The target is methylmalonyl-CoA epimerase from a Chloroflexota bacterium.

Target sequence: MDQSPLAVHHIGVAVPSIDDAMHFYGEKLGLSLVESLELPERQLRVAFVKASNILIELLEPTDPDTTVARFIERRGPGLHHLCFGTPDIREHLRDLKDKGVELIDEAPRPGAQGEVAFLQPAAALGVLVELLQPAS

Starting nanobody, numbered sequentially along its chain: QVQLQESGGGLVQAGGSLRLSCVASGRPISDLAIVWFRQAPGKERKFVAAIFRSRALYAESVKGRFTISRDNAKNTVHLQMNSLKPEDTAVYYCHSVDRYTLDEYWGKGTQVTVSS

In silico complex, binder last:
Amino acid sequence: MDQSPLAVHHIGVAVPSIDDAMHFYGEKLGLSLVESLELPERQLRVAFVKASNILIELLEPTDPDTTVARFIERRGPGLHHLCFGTPDIREHLRDLKDKGVELIDEAPRPGAQGEVAFLQPAAALGVLVELLQPAS
Amino acid sequence: QVQLQESGGGLVQAGGSLRLSCVASGRPISDLAIVWFRQAPGKERKFVAAIFRSRALYAESVKGRFTISRDNAKNTVHLQMNSLKPEDTAVYYCHSVDRYTLDEYWGKGTQVTVSS
Repeated sequence: MDQSPLAVHHIGVAVPSIDDAMHFYGEKLGLSLVESLELPERQLRVAFVKASNILIELLEPTDPDTTVARFIERRGPGLHHLCFGTPDIREHLRDLKDKGVELIDEAPRPGAQGEVAFLQPAAALGVLVELLQPAS
Repeated sequence: QVQLQESGGGLVQAGGSLRLSCVASGRPISDLAIVWFRQAPGKERKFVAAIFRSRALYAESVKGRFTISRDNAKNTVHLQMNSLKPEDTAVYYCHSVDRYTLDEYWGKGTQVTVSS
């Protein structure tokens, strides 16, 4: 196993509108758009913008019954999740489970940037943590 | 490897129009997000507009005056700049980031000068 610390891949930010968010992240902060996708099966639009060292994932719900829409309703727009990259998501999930970490996803599933799995927020002191094995 | 080349800059009077082009090579433009930035002398580089597939995003200061579009057959992104103002004077750069490697690609820039 690689002895290096995990890298943060991205920070997810729940926003009511990507267009409006880009007035801050694009225009005021100067971050570049990397990708913008519609994910109809998840009822989301996403846009990735690049900071020097990580990505910011802007998550816009397209339906009020999505988890992201409920997040915004309950907590307002803001920091949604923290994502760490891993070279082997299946091995990593097994290791976390053996250490007693509660998982939302027992097995990886497809995400915008590769295979993903979420941990229970209680395991990370209330922070929603995502693991990502990047595509390729 | 992606290479980007801007063209279409020049001198124009306030109220005029210019059309900038960003030609990509090495990869299809349909796979890239293309972002226009501009930089006035002594100032920080500022976001102007971006396009990925059919999604276009604009800085507030140019919304309604500038239009970004893509021509996949020519592997080119255009920035149509109407109702130009002296504060639009800058070097305009096109920029892209590889979504997998996060490598950044910049054009060399094209000068736009808007006289009052």

Every structure and binding outcome here is a prediction; nothing has been measured.

## Trial 1: Y58H/H95Y/L102N

What does Y58H/H95Y/L102N do to the nanobody? Its Y58 grazes target H23, its H95 hydrogen-bonds to target S32, and its L102 rests against target K50 and L55.

The variant ranks far lower than the starting design, which remains the parent sequence. It cannot be placed reliably on the target. A polar asparagine may be a poor substitute for leucine's greasy surface, or tyrosine may crowd position 95, but the effects cannot be separated.

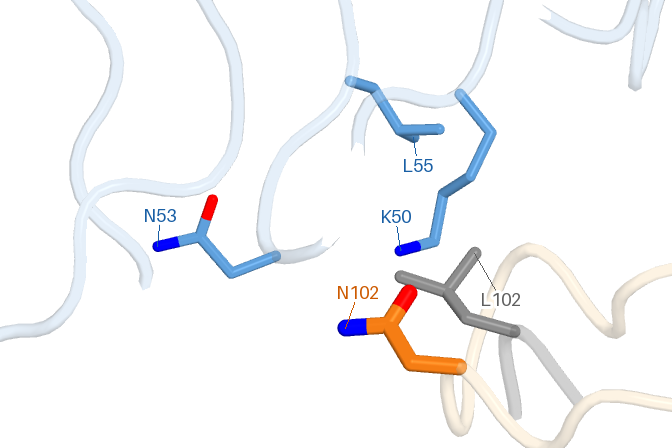
L102N beside target K50, N53 and L55, with the old side chain gray, the new one orange and target residues blue. Dashes in these pictures mark polar contacts in a single prediction; a bond that most other predictions lack is treated as absent in the text.

## Trial 2: A50M/R55L/E104Q

How does A50M/R55L/E104Q fare? In CDR2, A50 touches target L33, while R55 contacts target I18 and S36 and pairs with target D19. In CDR3, E104 forms a salt bridge with target K50.

Predicted affinity falls sharply, and no trustworthy binding geometry emerges. Methionine may be too large for alanine's space, and neutral glutamine cannot keep a salt bridge, though no single mutation can be blamed.

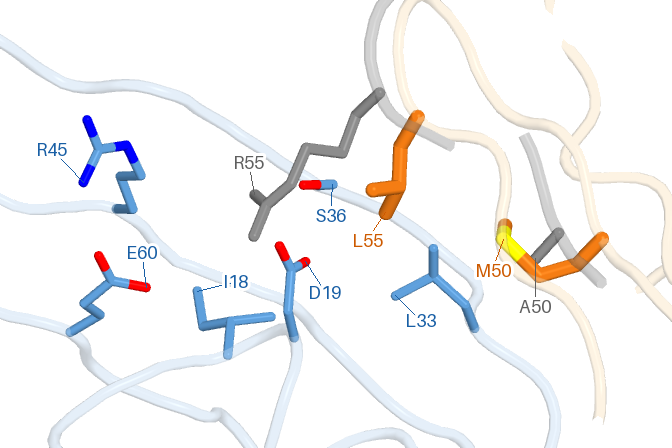
R55L and A50M near target I18, D19, L33 and S36.

## Trial 3: F52H/E104D

What about F52H/E104D? Binder F52 lies against target E35 and S36, and binder E104 pairs with target K50.

This pair is predicted to stabilize the complex and enters the parent sequence. H52 keeps both neighbors and adds a hydrogen bond to the backbone of target S36, while the shorter D104 preserves the salt bridge. Binder R53 also engages target E35 and the S36 backbone. A polar ring plausibly suits this strand's available backbone groups, although either mutation could contribute.

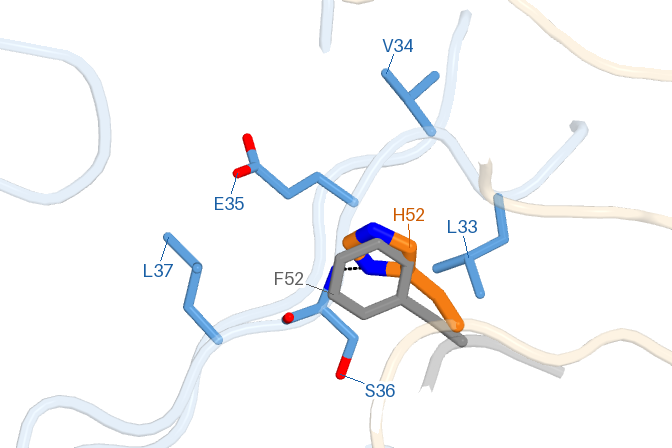
F52H alongside target V34, E35 and S36.

## Trial 4: A56T/L57F

Does A56T/L57F make a difference in CDR2? Binder A56 has no lasting target contact, while L57 sits against D19 and M22 on a target helix.

The variant scores above the parent sequence, and both mutations carry forward. F57 covers target I18 and L33 as well as D19 and M22. T56 still has no steady partner, and binder R55 loses its hydrogen bond to target S36. The broader ring probably fills this largely hydrophobic patch better, though it is not tested alone.

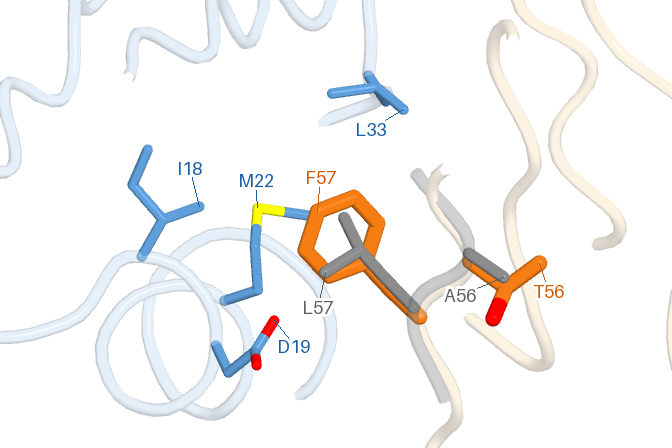
L57F and A56T with target I18, D19, M22 and L33.

## Trial 5: R99Y/Y100F

What happens with R99Y/Y100F in CDR3? Binder R99 forms a salt bridge with target E35, and Y100 just brushes target A135.

The change is computed to be unfavorable. Y99 touches target V34, E35, F48 and Q113 and hydrogen-bonds to the A112 backbone, while F100 settles against target A135. The salt bridge from position 99 is gone, however, which suggests that charge pairing there is worth more than the added contacts.

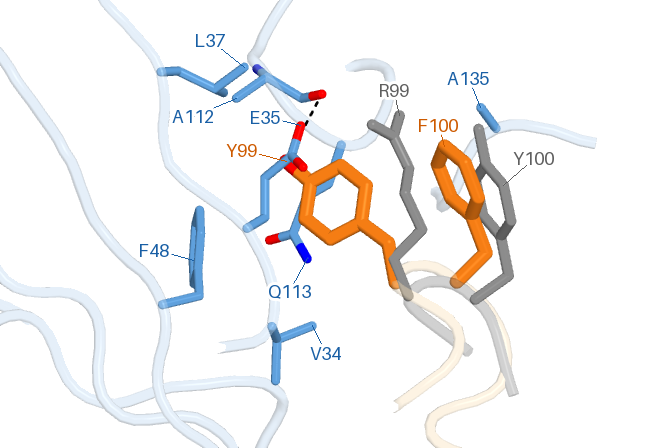
R99Y and Y100F among target V34, E35, F48, A112, Q113 and A135.

## Trial 6: L102V/D104L

How does the complex respond to L102V/D104L? Binder L102 leans on target K50 and L55 and makes a backbone hydrogen bond with K50, the lysine that binder D104 also pairs with.

The variant scores far below the parent sequence. V102 reaches only target K50, L104 finds no steady partner, and binder V35 and F37 lose contact with target L33 and S32, respectively. Losing both packing and charge pairing around the lysine is the likely cost.

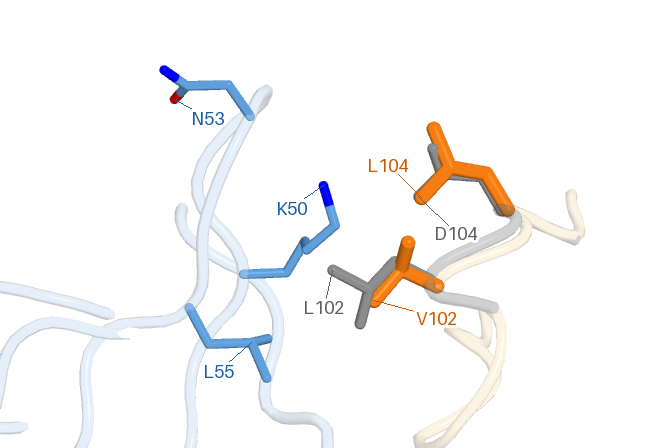
L102V and D104L next to target K50, N53 and L55.

## Trial 7: I51V/Y58L

Where does I51V/Y58L land? Binder I51 only skims target L33, and Y58 does the same at target H23 and E27.

Predicted affinity is essentially unchanged, so the parent sequence stays. V51 and L58 remain in marginal contact with target L33 and H23, respectively. Both positions seem too peripheral for these swaps to matter.

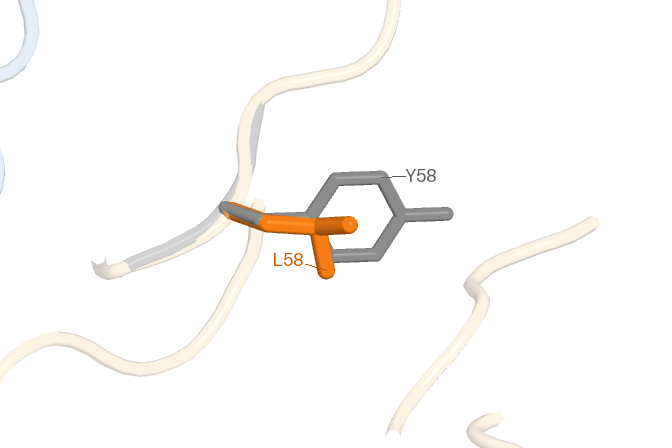
Y58L, with no target residue near enough to be drawn.

## Trial 8: H52G/D104A

What follows from H52G/D104A? Binder H52 contacts target E35 and hydrogen-bonds to the S36 backbone, while D104 pairs with target K50.

The mutations are predicted to destabilize the complex. G52 hardly reaches the target, A104 has no stable contact, and binder R53 and L102 lose their hydrogen bonds to target S36 and K50. New contacts, from binder R53 to target L37 and binder R55 to target E60, apparently cannot compensate.

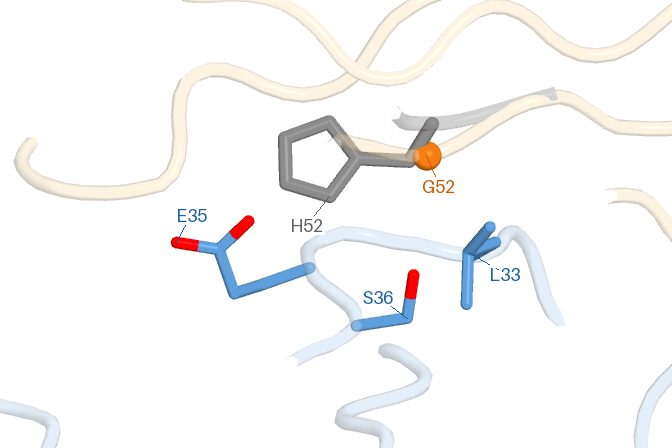
H52G near target L33, E35 and S36.

## Trial 9: Y58R/A59N/L102G

Which way does Y58R/A59N/L102G move the design? Binder Y58 grazes target H23 and E27, A59 rests on target E27, and L102 covers target K50 and L55.

Predicted affinity falls steeply. R58 stays marginal and N59 still meets target E27. G102 keeps the backbone hydrogen bond to target K50 but has no side chain to pack. That loss, perhaps with added loop flexibility, seems the likeliest cause.

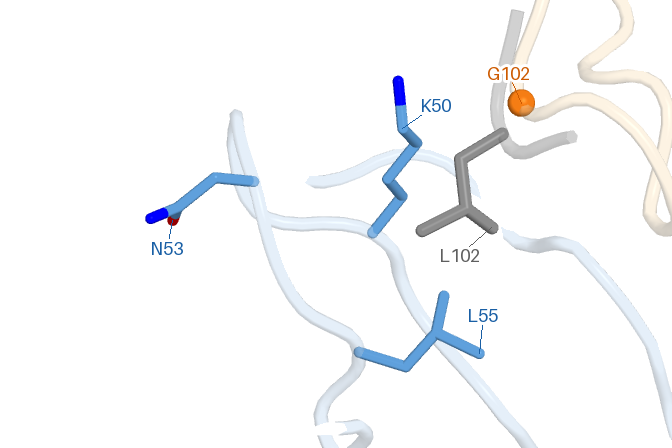
L102G with target K50, N53 and L55.

## Trial 10: V35F/Y58K/D104E

What is the effect of V35F/Y58K/D104E? Binder V35 sits against the target loop at S32 and L33, Y58 lightly touches target H23 and E27, and D104 pairs with target K50.

The combination is computed to be strongly unfavorable, with no dependable placement on the target. Glutamate at 104 already made the salt bridge in the starting design, and position 58 is peripheral, so suspicion falls on the bulk of F35.

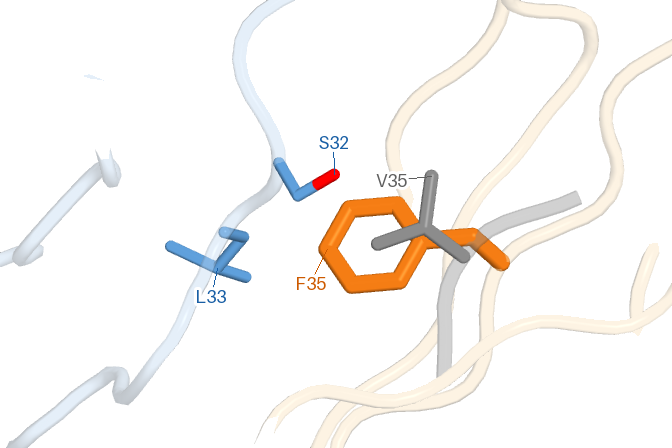
V35F beside target S32 and L33.

## Trial 11: V35T/R55E/Y100F

How does V35T/R55E/Y100F compare? Binder V35 touches target S32 and L33, R55 pairs with target D19 but sits near the positive target R45, and Y100 brushes target A135.

It ranks about level with the parent sequence, which is retained. T35, similar in size to valine, hydrogen-bonds to the target L33 backbone, and F100 rests on target A135. E55 pairs with target R45 but faces the negative D19 and E38. In this mixed patch, reversing the charge may simply trade one set of attractions and repulsions for another.

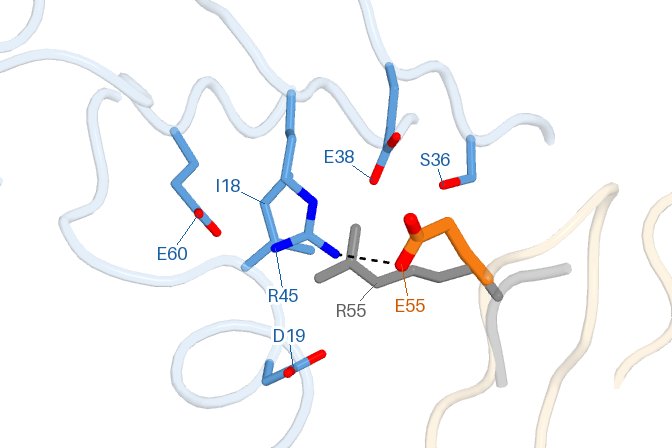
R55E among target D19, S36, E38 and R45.

## Trial 12: V35F/R99H/D104W

What comes of V35F/R99H/D104W? Binder V35 contacts target S32 and L33, while R99 and D104 form salt bridges with target E35 and K50.

The variant ranks far lower, and its position on the target is too uncertain to read contacts from. Crowding at 35 could be responsible, as could replacing two charged residues with a mostly neutral histidine and a bulky tryptophan.

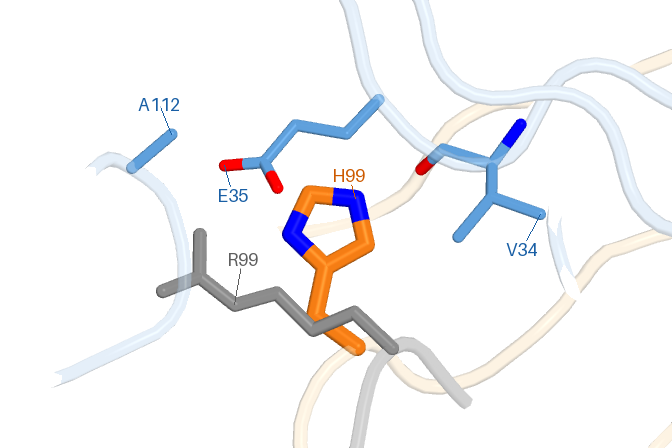
R99H, laid onto the parent sequence's pose, near target V34, E35 and A112.

## Trial 13: I51V/F57Y

Does I51V/F57Y shift the ranking? Binder I51 skims target L33, and F57 lies across target I18, D19, M22 and L33.

The variant scores about the same and is not carried forward. V51 stays marginal, while Y57 keeps the ring's contacts and adds a hydrogen bond to target S36. That bond may only repay the cost of taking the hydroxyl out of water.

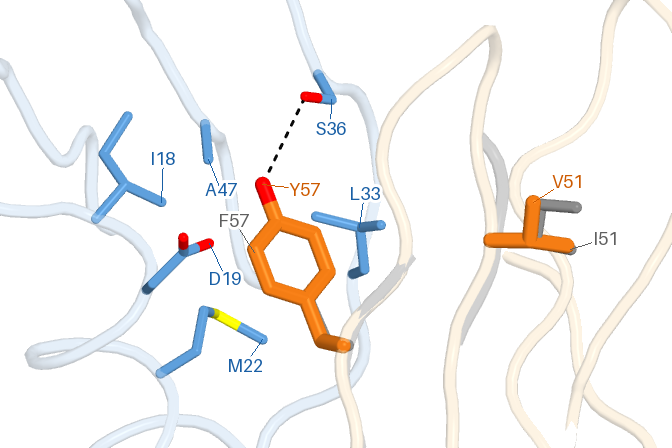
F57Y and I51V with target I18, D19, M22, L33 and S36.

## Trial 14: V35F/A50R/Y58N

And V35F/A50R/Y58N? Binder V35 and A50 both meet target L33, V35 also touches target S32, and Y58 grazes target H23 and E27.

These mutations are predicted to destabilize the complex severely, leaving no convincing bound arrangement. Every variant containing V35F has ended this way, as has the one with A50M. Space around target L33 is probably tight, though neither position is tested alone.

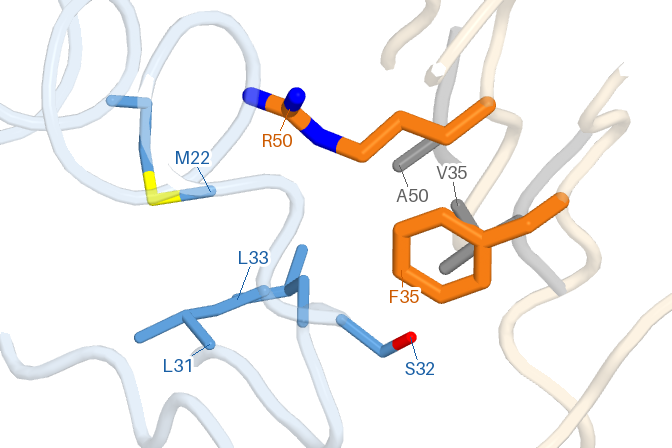
V35F and A50R near target M22, L31, S32 and L33.

## Trial 15: F57Y/Y100R

What does F57Y/Y100R bring? Binder F57 covers target I18, D19, M22 and L33, while Y100 only just reaches target A135.

Predicted affinity holds roughly steady, and the parent sequence stands. Y57 again keeps the packing and hydrogen-bonds to target S36, and R100 grazes target S136. The ring at 57 appears to matter more than its hydroxyl, and position 100 seems permissive.

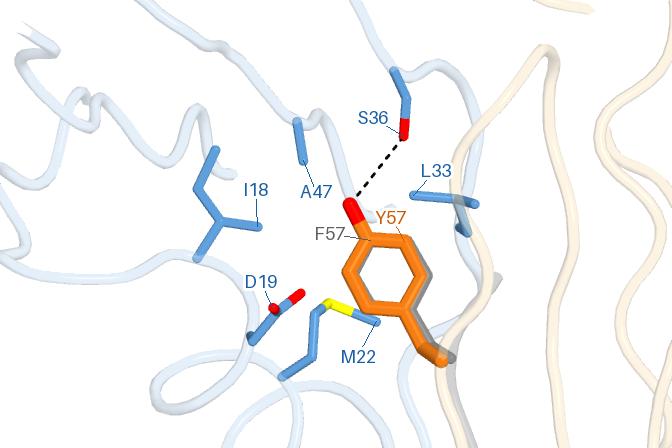
F57Y beside target I18, D19, M22, L33 and S36.

## Trial 16: D31E/L32I/R99K

How does D31E/L32I/R99K turn out? In CDR1, D31 and L32 have no lasting target contact, while in CDR3, R99 pairs with target E35.

The variant ranks higher and becomes the parent sequence. E31 and I32 still lack steady partners, and K99 keeps the same packing and salt bridge, so the contacts do not explain the gain.

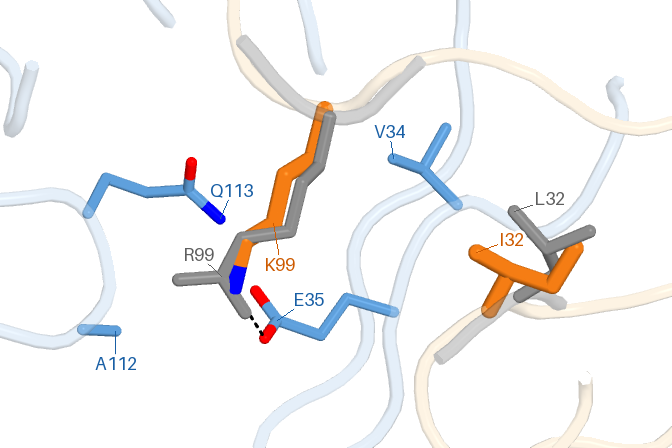
R99K and L32I with target V34, E35, A112 and Q113.

## What the predictions favor

The best design comes from trial 16 and ranks far higher than the start, carrying D31E/L32I/F52H/A56T/L57F/R99K/E104D.

Final sequence: QVQLQESGGGLVQAGGSLRLSCVASGRPISEIAIVWFRQAPGKERKFVAAIHRSRTFYAESVKGRFTISRDNAKNTVHLQMNSLKPEDTAVYYCHSVDKYTLDDYWGKGTQVTVSS

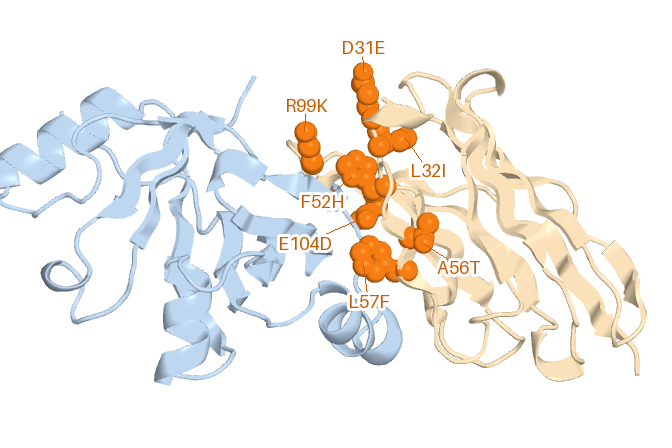
The final complex, with the target pale blue, the binder pale orange and side chains that differ from the start as orange spheres.

Because mutations always come in groups, each preference is an inference. The predictions favor compact side chains at binder positions 35 and 50, against the target's S32–L33 loop, and an aromatic ring at 57, over target I18, M22 and L33. Histidine at 52 suits the target S36 backbone. Binder A33, F37, F47, A59, E60, H95 and V97 supply further contacts in both the starting and final designs.

In CDR3, the favored pattern is a positive residue at 99 for target E35, leucine at 102 against target K50 and L55, and an acidic residue at 104 for target K50. Binder positions 51, 55, 58 and 100 appear more forgiving.

The predictions argue against bulk at 35 or 50, a smaller or polar residue at 102, and loss of charge at 99 or 104, even when new contacts appear in exchange.